The binder, an antibody Fv, covers a surface made mostly of strands and loops, with a helix at its edge, on a minor capsid protein from Priestia. The structures and binding outcomes described here all come from computational prediction, not from measurement.

Target sequence: MSIQDFIKFLKSFVSTPLYPNAFPATAPKQSIMVEVGQGLGSRGSISDVTLTLTVRAEQMGKAESISKDVINKLDGLTDEPIGESGQIVLIKSQQLVPSYLGKSDSDNHYYMNNFRVLVND

Starting design: VH: QVQLRESGPGLVKPSQTLSLTCTVSGDLNSKIAASWNWIRQRPGRGLEWIGYISKRGFTFYNPSLRSRIAISLETAKNQLSLRLSSVSAADTAIYYCARVVSYLDGDDFYAYFDFWGQGTLVTVSS VL: DIQMTQSPSSLSASVGDRVTITCRASHNISNLLNWYQQKPGKAPKLLIYAADNLQSGVPSRFSGSGSRTDFTLTISSLQPEDFAAYYCQQSLNLPRTFGQGTRLEIK

Computed backbone of the complex, before any changes:
Amino acid sequence: MSIQDFIKFLKSFVSTPLYPNAFPATAPKQSIMVEVGQGLGSRGSISDVTLTLTVRAEQMGKAESISKDVINKLDGLTDEPIGESGQIVLIKSQQLVPSYLGKSDSDNHYYMNNFRVLVND
Amino acid sequence: QVQLRESGPGLVKPSQTLSLTCTVSGDLNSKIAASWNWIRQRPGRGLEWIGYISKRGFTFYNPSLRSRIAISLETAKNQLSLRLSSVSAADTAIYYCARVVSYLDGDDFYAYFDFWGQGTLVTVSS
Amino acid sequence: DIQMTQSPSSLSASVGDRVTITCRASHNISNLLNWYQQKPGKAPKLLIYAADNLQSGVPSRFSGSGSRTDFTLTISSLQPEDFAAYYCQQSLNLPRTFGQGTRLEIK
């Protein structure tokens, strides 16, 4: 299961532009960085991974609003397709509210959400 | 509390389409991860999973029946439906709708059927 | 597909007996195995989830064990109300699959 598979999956739920691993220079001010990390290992064919979504926007209220919407849309998803033949078994938010990371020199505000994702590939 | 009830014709003629409705009531706004499933049980036989539909409307069907199944969700009426085409006597069964719930407790994952309808018998006969 | 094979298909036993029912998965399913009881004319009822967790309200004479591919359901001292059909079910993969069932009858 690649990060591109996760990006394609996330586009079904989130309209804000999504980018893997970094905010490229061409990214809109309002955008989301997606990172996939190791979780607690496998349960048979189920992989346990961490999905981190970092939301950026020029206004703190907007960044927070997008971040809360992401939690509401992803938390508790089950039995959804991903990739060619994969299945999202469960997505569980690790937070009730987004984590504020601060403001950049260019006045962008950043919020982070972590999810545990059980994926069967 | 979530409650499920199957309804539909008790008798269907061979080669016709079996149509069932499952009405879901109770706390439908629960935040628990859930999917809605159809299961059948032929006379004197075991449980056979037919398929499911997710909240977003994604379906997955048992490969053994896939070409004949259609499951749909009508959220305005709190109903899911099953259509099984080209039936024969082999499709005579009790049909159940059921909810699968999925959750994490710490690092442990759990998923099981927690609520079942009472079942409805469908007989395929001339 | 993950095939679930129960043994035995039927079993006769007396009240007070210790009964063991086994379930074998064709693939490693970790501990993702549930047990259900079904009495005649009724919908199935959850007994055990994730191999060895007893559902609330289920008597303590029921227990489950196993992991990966081999699982057991044990009834330590059979009661009259325990004569029913028993099914295992894997919760790892789609399609969702059940064992063929074990019918437990009075001897």
């Amino acid at each position: 299961m690649s990060i591109q598979d996760f990006i394609k999956f996330l586009k079904s739920f989130v309209s804000t532009p999504l980018y893997p691993n970094a905010f490229p220079a061409t990214a809109p001010k309002q955008s989301i960085m997606v990172e996939v990390g190791q979780g607690l290992g496998s349960r048979g064919s189920i992989s346990d991974v961490t999905l981190t979504l970092t939301v950026r926007a020029e206004q703190m209220g907007k960044a927070e609003s997008i971040s809360k919407d992401v939690i509401n849309k992803l938390d508790g998803l089950t039995d959804e397709p991903i990739g060619e033949s994969g299945q999202i078994v469960l997505i569980k938010s690790q937070q009730l509210v987004p984590s504020y990371l601060g403001k950049s020199d260019s006045d962008n505000h950043y919020y982070m959400n972590n999810f545990r994702v059980l994926v069967n590939d | 509390q979530v409650q499920l009830r199957e309804s539909g014709p008790g008798l269907v003629k061979p080669s016709q389409t079996l149509s069932l409705t499952c009405t879901v009531s109770g706390d439908l706004n629960s935040k628990i991860a859930a999917s809605w499933n159809w299961i059948r049980q032929r006379p004197g036989r075991g449980l056979e999973w037919i398929g499911y539909i997710s909240k977003r409307g994604f379906t997955f069907y048992n490969p053994s029946l896939r070409s004949r199944i259609a499951i749909s969700l009508e959220t305005a009426k709190n109903q899911l439906s099953l259509r099984l085409s080209s039936v024969s006597a082999a499709d005579t069964a009790i049909y159940y709708c059921a909810r699968v719930v999925s959750y994490l407790d710490g690092d442990d994952f759990y998923a099981y059927f927690d609520f079942w309808g009472q079942g409805t018998l469908v007989t395929v006969s001339s | 597909d993950i095939q679930m094979t129960q043994s035995p298909s039927s079993l006769s036993a007396s009240v007070g007996d210790r009964v063991t029912i086994t379930c074998r998965a064709s693939h490693n399913i970790s501990n993702l195995l549930n047990w259900y009881q079904q009495k005649p004319g009724k919908a199935p009822k959850l007994l055990i989830y994730a191999a060895d967790n007893l559902q609330s309200g289920v008597p303590s004479r029921f227990s489950g064990s196993g992991s990966r591919t081999d699982f057991t359901l044990t009834i330590s001292s059979l009661q009259p109300e325990d004569f029913a059909a028993y099914y295992c079910q894997q919760s790892l993969n789609l399609p969702r699959t059940f064992g063929q069932g074990t019918r437990l009858e009075i001897k």

Numbering is sequential along each chain and follows no antibody scheme. Binder residues are labelled VH or VL, and all others belong to the target.

In the starting model, VH CDR-H1 and CDR-H2 cover the stretch from Gly76 to Pro81, including the acidic Asp79 and Glu80. CDR-H3 lies across Leu40, Val89, Leu90 and Leu118, beside Arg43 and Arg116, while VL CDR-L3 meets Ser45, Ile46, Asp79, Gln87 and Asn120. Each candidate is made from the running best, initially the starting design, and compared with it.

## Candidate 1: VL N28D + VL L94M

VL Asn28 in CDR-L1 grazes Gly44, and VL Leu94 in CDR-L3 packs against Gln87. Together the mutations are predicted to be harmless but bring no gain, so neither is kept. VL Asp28 has no stable contact with the target, and VL Met94 rests on Asp79 instead of Gln87. Trading one nonpolar side chain for another probably does little for these polar neighbours.

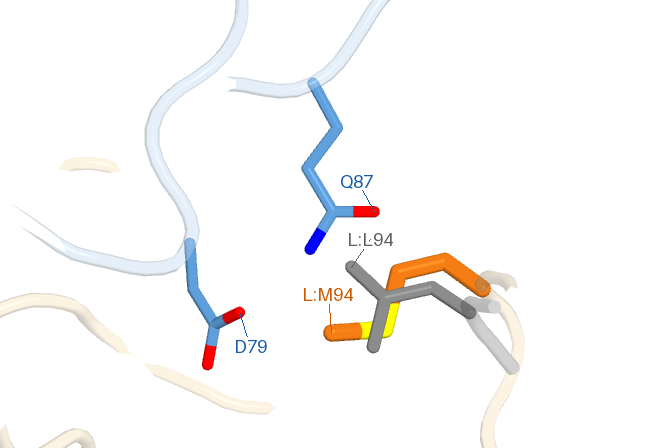
VL L94M near Asp79 and Gln87, with the old side chain gray, the new one orange and target residues blue. Each close-up shows one of several predicted models, with close polar atoms joined by dashes; only those that persist from model to model count as bonds in the text.

## Candidate 2: VH S54F

VH Ser54 in CDR-H2 hydrogen-bonds to Glu80. Phenylalanine here is predicted to be severely harmful and is rejected. The model cannot place this candidate with confidence, so its contacts are unknown. Plausibly, a bulky ring with no hydroxyl fits poorly against the carboxylate.

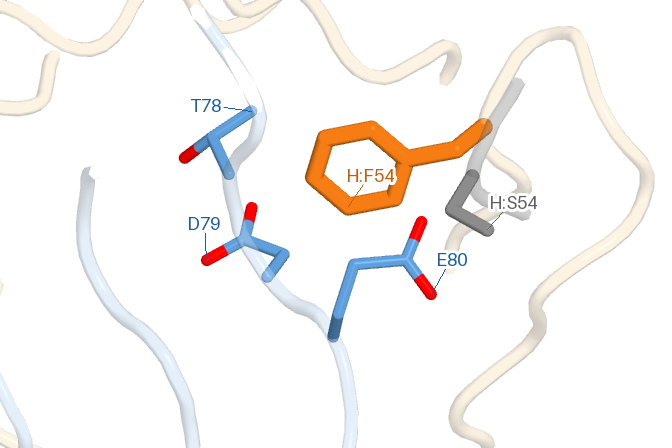
VH S54F laid onto the earlier design's pose, beside Thr78, Asp79 and Glu80.

## Candidate 3: VL N93S

VL Asn93 in CDR-L3 forms hydrogen bonds with Ser45 and Asn120. The change to serine is predicted to be neutral and is not retained. VL Ser93 only brushes Asn120, and VH Ser102 loses its hydrogen bond to Thr78. These bonds seem to add little, perhaps because water can replace them.

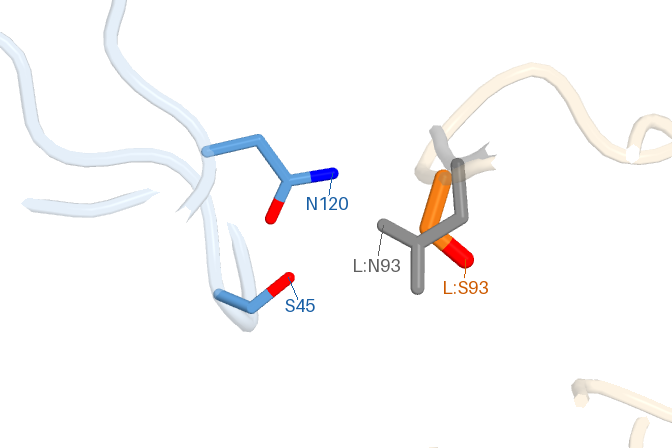
VL N93S with Ser45 and Asn120.

## Candidate 4: VH F58Y + VL N93R

VH Phe58 in CDR-H2 lies against Pro81, while VL Asn93 bonds to Ser45 and Asn120. The pair is predicted to be helpful, and this candidate becomes the running best. VH Tyr58 packs on Glu80 as well as Pro81. VL Arg93 preserves the hydrogen bonds and also lays its long side chain against Asn120. The added packing may explain the gain, but neither mutation can be credited alone.

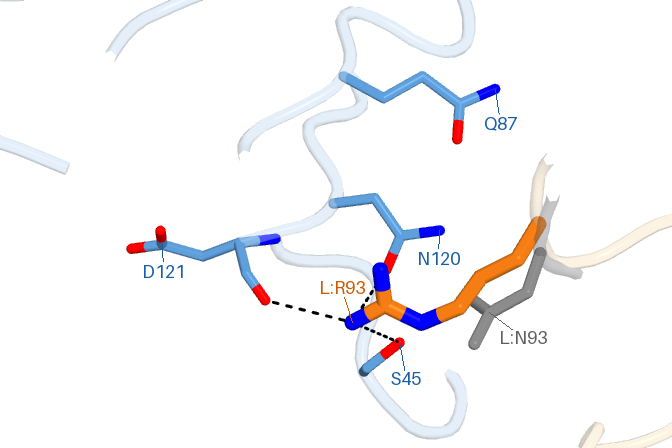
VL N93R among Ser45, Gln87, Asn120 and Asp121.

## Candidate 5: VH V100H

VH Val100 in CDR-H3 makes no lasting contact with the target. Histidine is predicted to be helpful and joins the running best. VH His100 makes no such contact either. Elsewhere, VL Leu94 shifts from Gln87 to Asp79, and the hydrogen bonds from VH Ser54 to Glu80 and VH Ser102 to Thr78 disappear. These changes do not explain the gain, which may arise indirectly through loop shape.

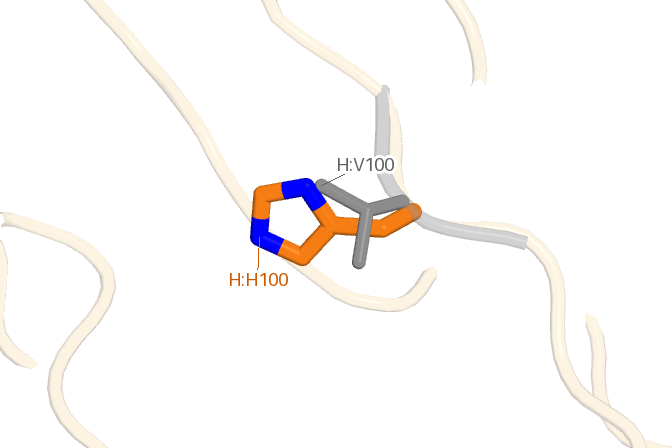
VH V100H, with no target residue close enough to be drawn.

## Candidate 6: VL R93I

In the running best, VL Arg93 both packs on Asn120 and hydrogen-bonds to it. Isoleucine is predicted to be harmful, so arginine stays. VL Ile93 keeps only the packing, and the backbone of VL Leu92 also loses its bond to Asn120. Since serine was tolerated in place of asparagine, the cause may be a branched, nonpolar side chain in polar surroundings more than any single lost bond.

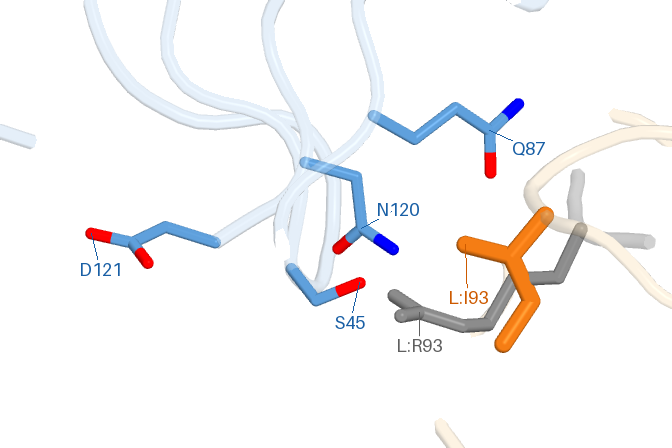
VL R93I among Ser45, Gln87, Asn120 and Asp121.

## Candidate 7: VL L92K

VL Leu92 in CDR-L3 packs against Ile46 and bonds to Asn120 through its backbone. The lysine mutation is predicted to be harmful and is dropped. VL Lys92 retains those contacts, packs on Ser45 and adds hydrogen bonds to Ser45 and Asn120. VL Leu94 regains Gln87, but VL Arg93 loses its bond to Asn120. The richer contacts do not account for the result, though placing a charge against nonpolar Ile46 may be costly.

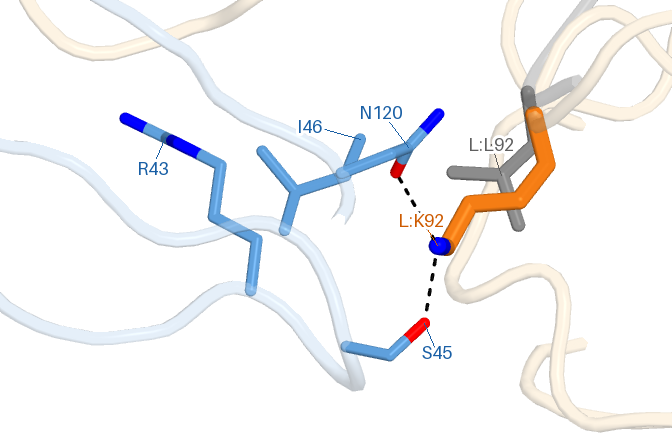
VL L92K beside Arg43, Ser45, Ile46 and Asn120.

## Candidate 8: VH A34L

VH Ala34 in CDR-H1 has no steady partner on the target. Enlarging it to leucine is predicted to be harmful, and alanine remains. VH Leu34 likewise stays off the target, yet VL Leu92 and VL Arg93 give up their bonds to Asn120 for bonds to Gln87 and the Ser85 backbone, respectively. Extra bulk within the binder may shift how it sits.

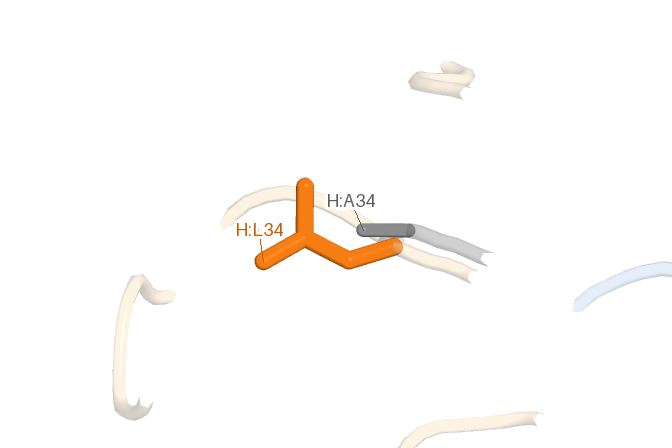
VH A34L, with no target residue near enough to be shown.

## Candidate 9: VH L104R

VH Leu104 in CDR-H3 packs on Leu90 and Arg116. Arginine is predicted to be very harmful and is discarded. No reliable binding arrangement emerges for this candidate. A likely reason is that a positive charge replaces a nonpolar partner for Leu90, close to the like charges of Lys92 and Arg116.

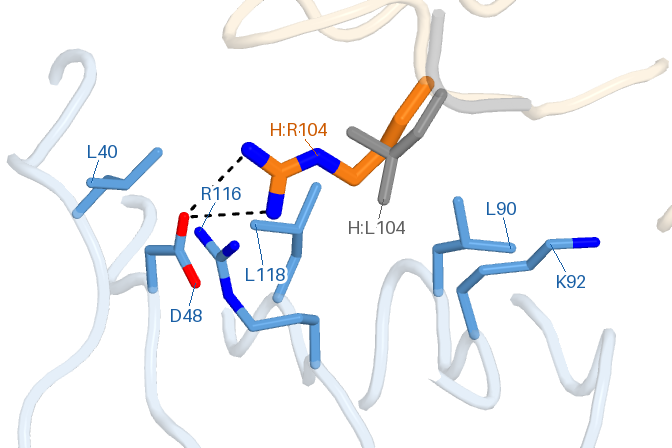
VH L104R with Leu40, Asp48, Leu90, Lys92, Arg116 and Leu118.

## Candidate 10: VH D107T

VH Asp107 in CDR-H3 packs on Leu40, makes a backbone hydrogen bond with Arg43 and forms a salt bridge with Arg116. Threonine is predicted to be harmless, though no better, and is not carried forward. VH Thr107 keeps only the Leu40 contact, while the VL Leu92 backbone bond and VL Arg93 packing at Asn120 also lapse. The salt bridge appears dispensable, perhaps because it barely repays the cost of stripping water from its charges.

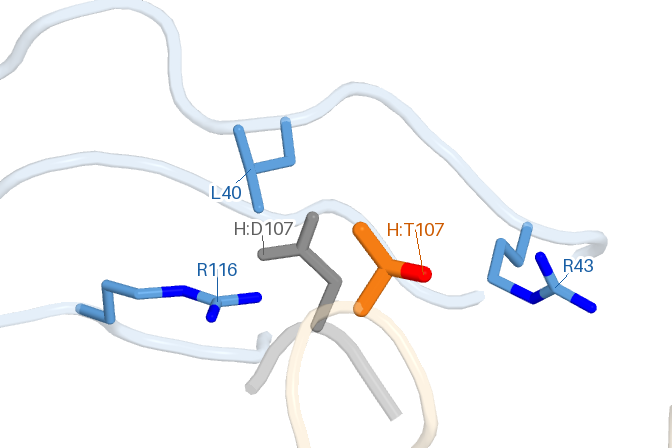
VH D107T next to Leu40, Arg43 and Arg116.

## Candidate 11: VH S102G

VH Ser102 in CDR-H3 now touches Thr78 and Leu90 only lightly. Removing its side chain is predicted to be harmful, so serine is retained. VH Gly102 has just a faint contact with Leu90. So small a contact change hardly explains the outcome, but glycine may make the loop too flexible.

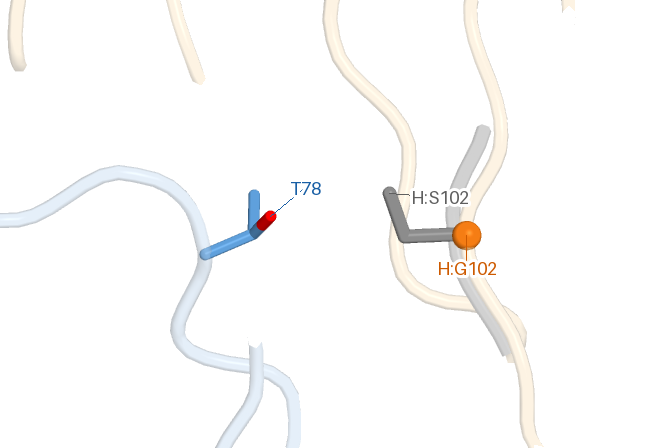
VH S102G near Thr78.

## Candidate 12: VH G106R

VH Gly106 in CDR-H3 hydrogen-bonds to Arg116 through its backbone. With arginine, the effect is predicted to be negligible, and the running best is unchanged. VH Arg106 keeps the backbone bond, and VH Ser54 recovers its bond to Glu80. The new side chain probably points away from the target, where its size and charge matter little.

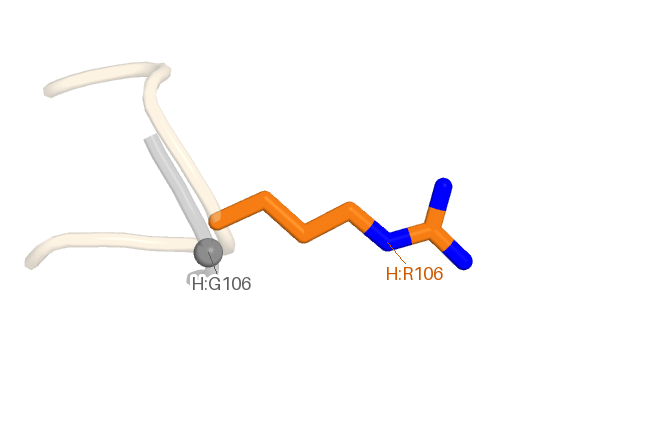
VH G106R, with no target residue close enough to appear.

## Candidate 13: VH L104H

Histidine replaces VH Leu104, the CDR-H3 residue resting on Leu90 and Arg116. This mutation is predicted to be harmful and is not kept. VH His104 retains that packing, reaches Lys92 and hydrogen-bonds to Arg116. VH Asp107 loses its salt bridge to Arg116, while VH Asp108 gains one to Arg43. Taken with the arginine result, this suggests that polar contacts cannot replace a nonpolar fit against Leu90.

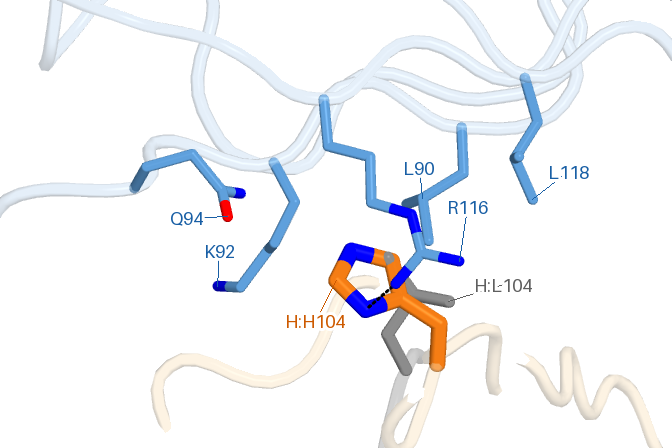
VH L104H among Leu90, Lys92, Gln94, Arg116 and Leu118.

## Candidate 14: VH R56Y

VH Arg56 in CDR-H2 packs against Phe13 and Leu77 and forms a salt bridge with Glu80. Tyrosine is predicted to be harmful, leaving arginine in place. VH Tyr56 contacts only Leu77, and VL Arg93 loses its bond to Asn120. A rigid, neutral ring apparently cannot match arginine's reach to both the helical Phe13 and the acidic Glu80.

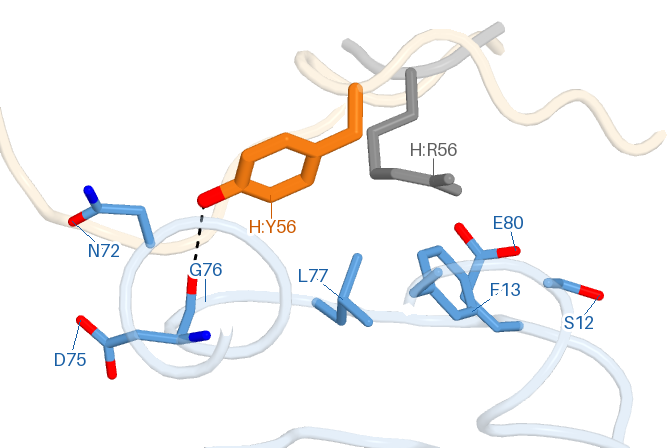
VH R56Y with nearby target residues including Phe13, Leu77 and Glu80.

## Candidate 15: VH G106W + VH D107F

VH Gly106 makes a backbone bond to Arg116, and VH Asp107 engages Leu40, Arg43 and Arg116. The combination is predicted to be harmful, and both mutations are dropped. VH Trp106 keeps the backbone bond, while VH Phe107 retains only Leu40. Threonine lost the same contacts to Arg43 and Arg116 without penalty, so aromatic bulk or hydrophobicity is the likelier cause, though either position could be responsible.

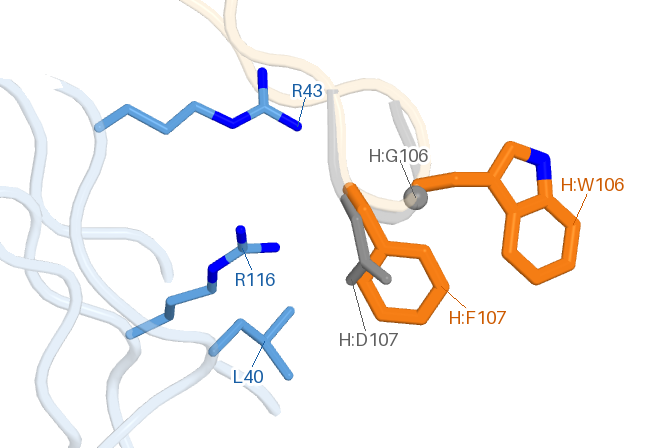
VH G106W + VH D107F beside Leu40, Arg43 and Arg116.

## Candidate 16: VL L94T

VL Leu94 in CDR-L3 packs against Asp79 in the running best. Threonine is predicted to be strongly helpful and is adopted. VL Thr94 and VH Tyr52 both gain hydrogen bonds to Gln87, and VH Ser35 bonds to and packs on Asp79. The VH Arg56 salt bridge to Glu80 and the VL Arg93 bond to Asn120 are lost. Unlike leucine or methionine, a small hydroxyl-bearing side chain can pair with Gln87, and it probably leaves Asp79 more room for polar partners.

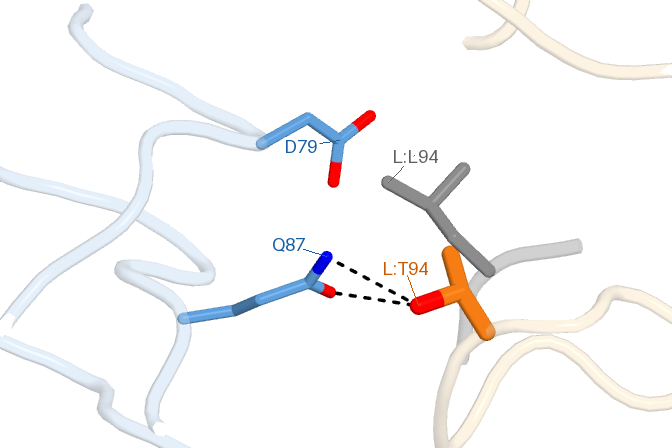
VL L94T with Asp79 and Gln87.

## The final design and what the target favors

The best design overall is candidate 16, carrying VH F58Y + VH V100H + VL N93R + VL L94T. It is predicted to bind far better than the starting design, with a confidently modelled interface.

Final design: VH: QVQLRESGPGLVKPSQTLSLTCTVSGDLNSKIAASWNWIRQRPGRGLEWIGYISKRGYTFYNPSLRSRIAISLETAKNQLSLRLSSVSAADTAIYYCARHVSYLDGDDFYAYFDFWGQGTLVTVSS VL: DIQMTQSPSSLSASVGDRVTITCRASHNISNLLNWYQQKPGKAPKLLIYAADNLQSGVPSRFSGSGSRTDFTLTISSLQPEDFAAYYCQQSLRTPRTFGQGTRLEIK

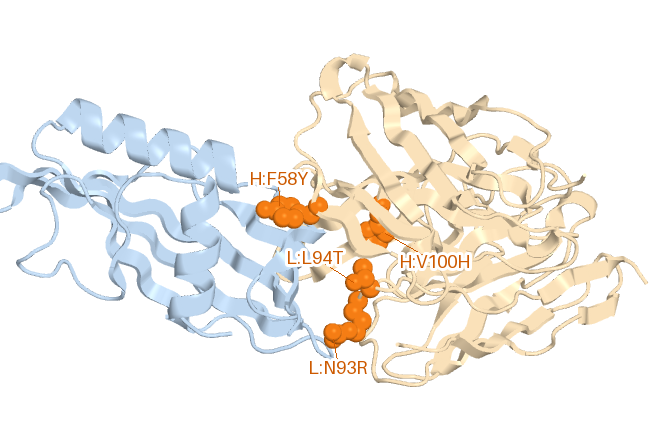
The final complex, with the target pale blue, the binder pale orange and side chains that differ from the start as orange spheres.

The predictions favor polar partners around Asp79 and Gln87: a small hydroxyl-bearing residue at VL 94, alongside VH Ser35, VH Tyr52 and the salt-bridging VL Arg96. Near Glu80, they favor small, polar VH Ser54 and the long reach of VH Arg56. VH Tyr58 on Pro81 and VL Arg93 at Ser45 and Asn120 are favored as a pair.

The nonpolar patches are best served in these models by nonpolar side chains, with VH Leu104 on Leu90 and VL Leu92 on Ile46. VH Phe109, never varied, covers Val89, Leu90 and Leu118. Positions with little or no target contact matter too, with histidine preferred at VH 100, alanine at VH 34 and serine at VH 102. VH 106 tolerates arginine and VH 107 threonine, each on its own.

The predictions argue against aromatic rings at VH 54, at VH 56 or at VH 106 and 107 together, isoleucine at VL 93, lysine at VL 92, and polar or positive side chains at VH 104. Extra hydrogen bonds do not appear to compensate for a side chain mismatched to the surface beneath it.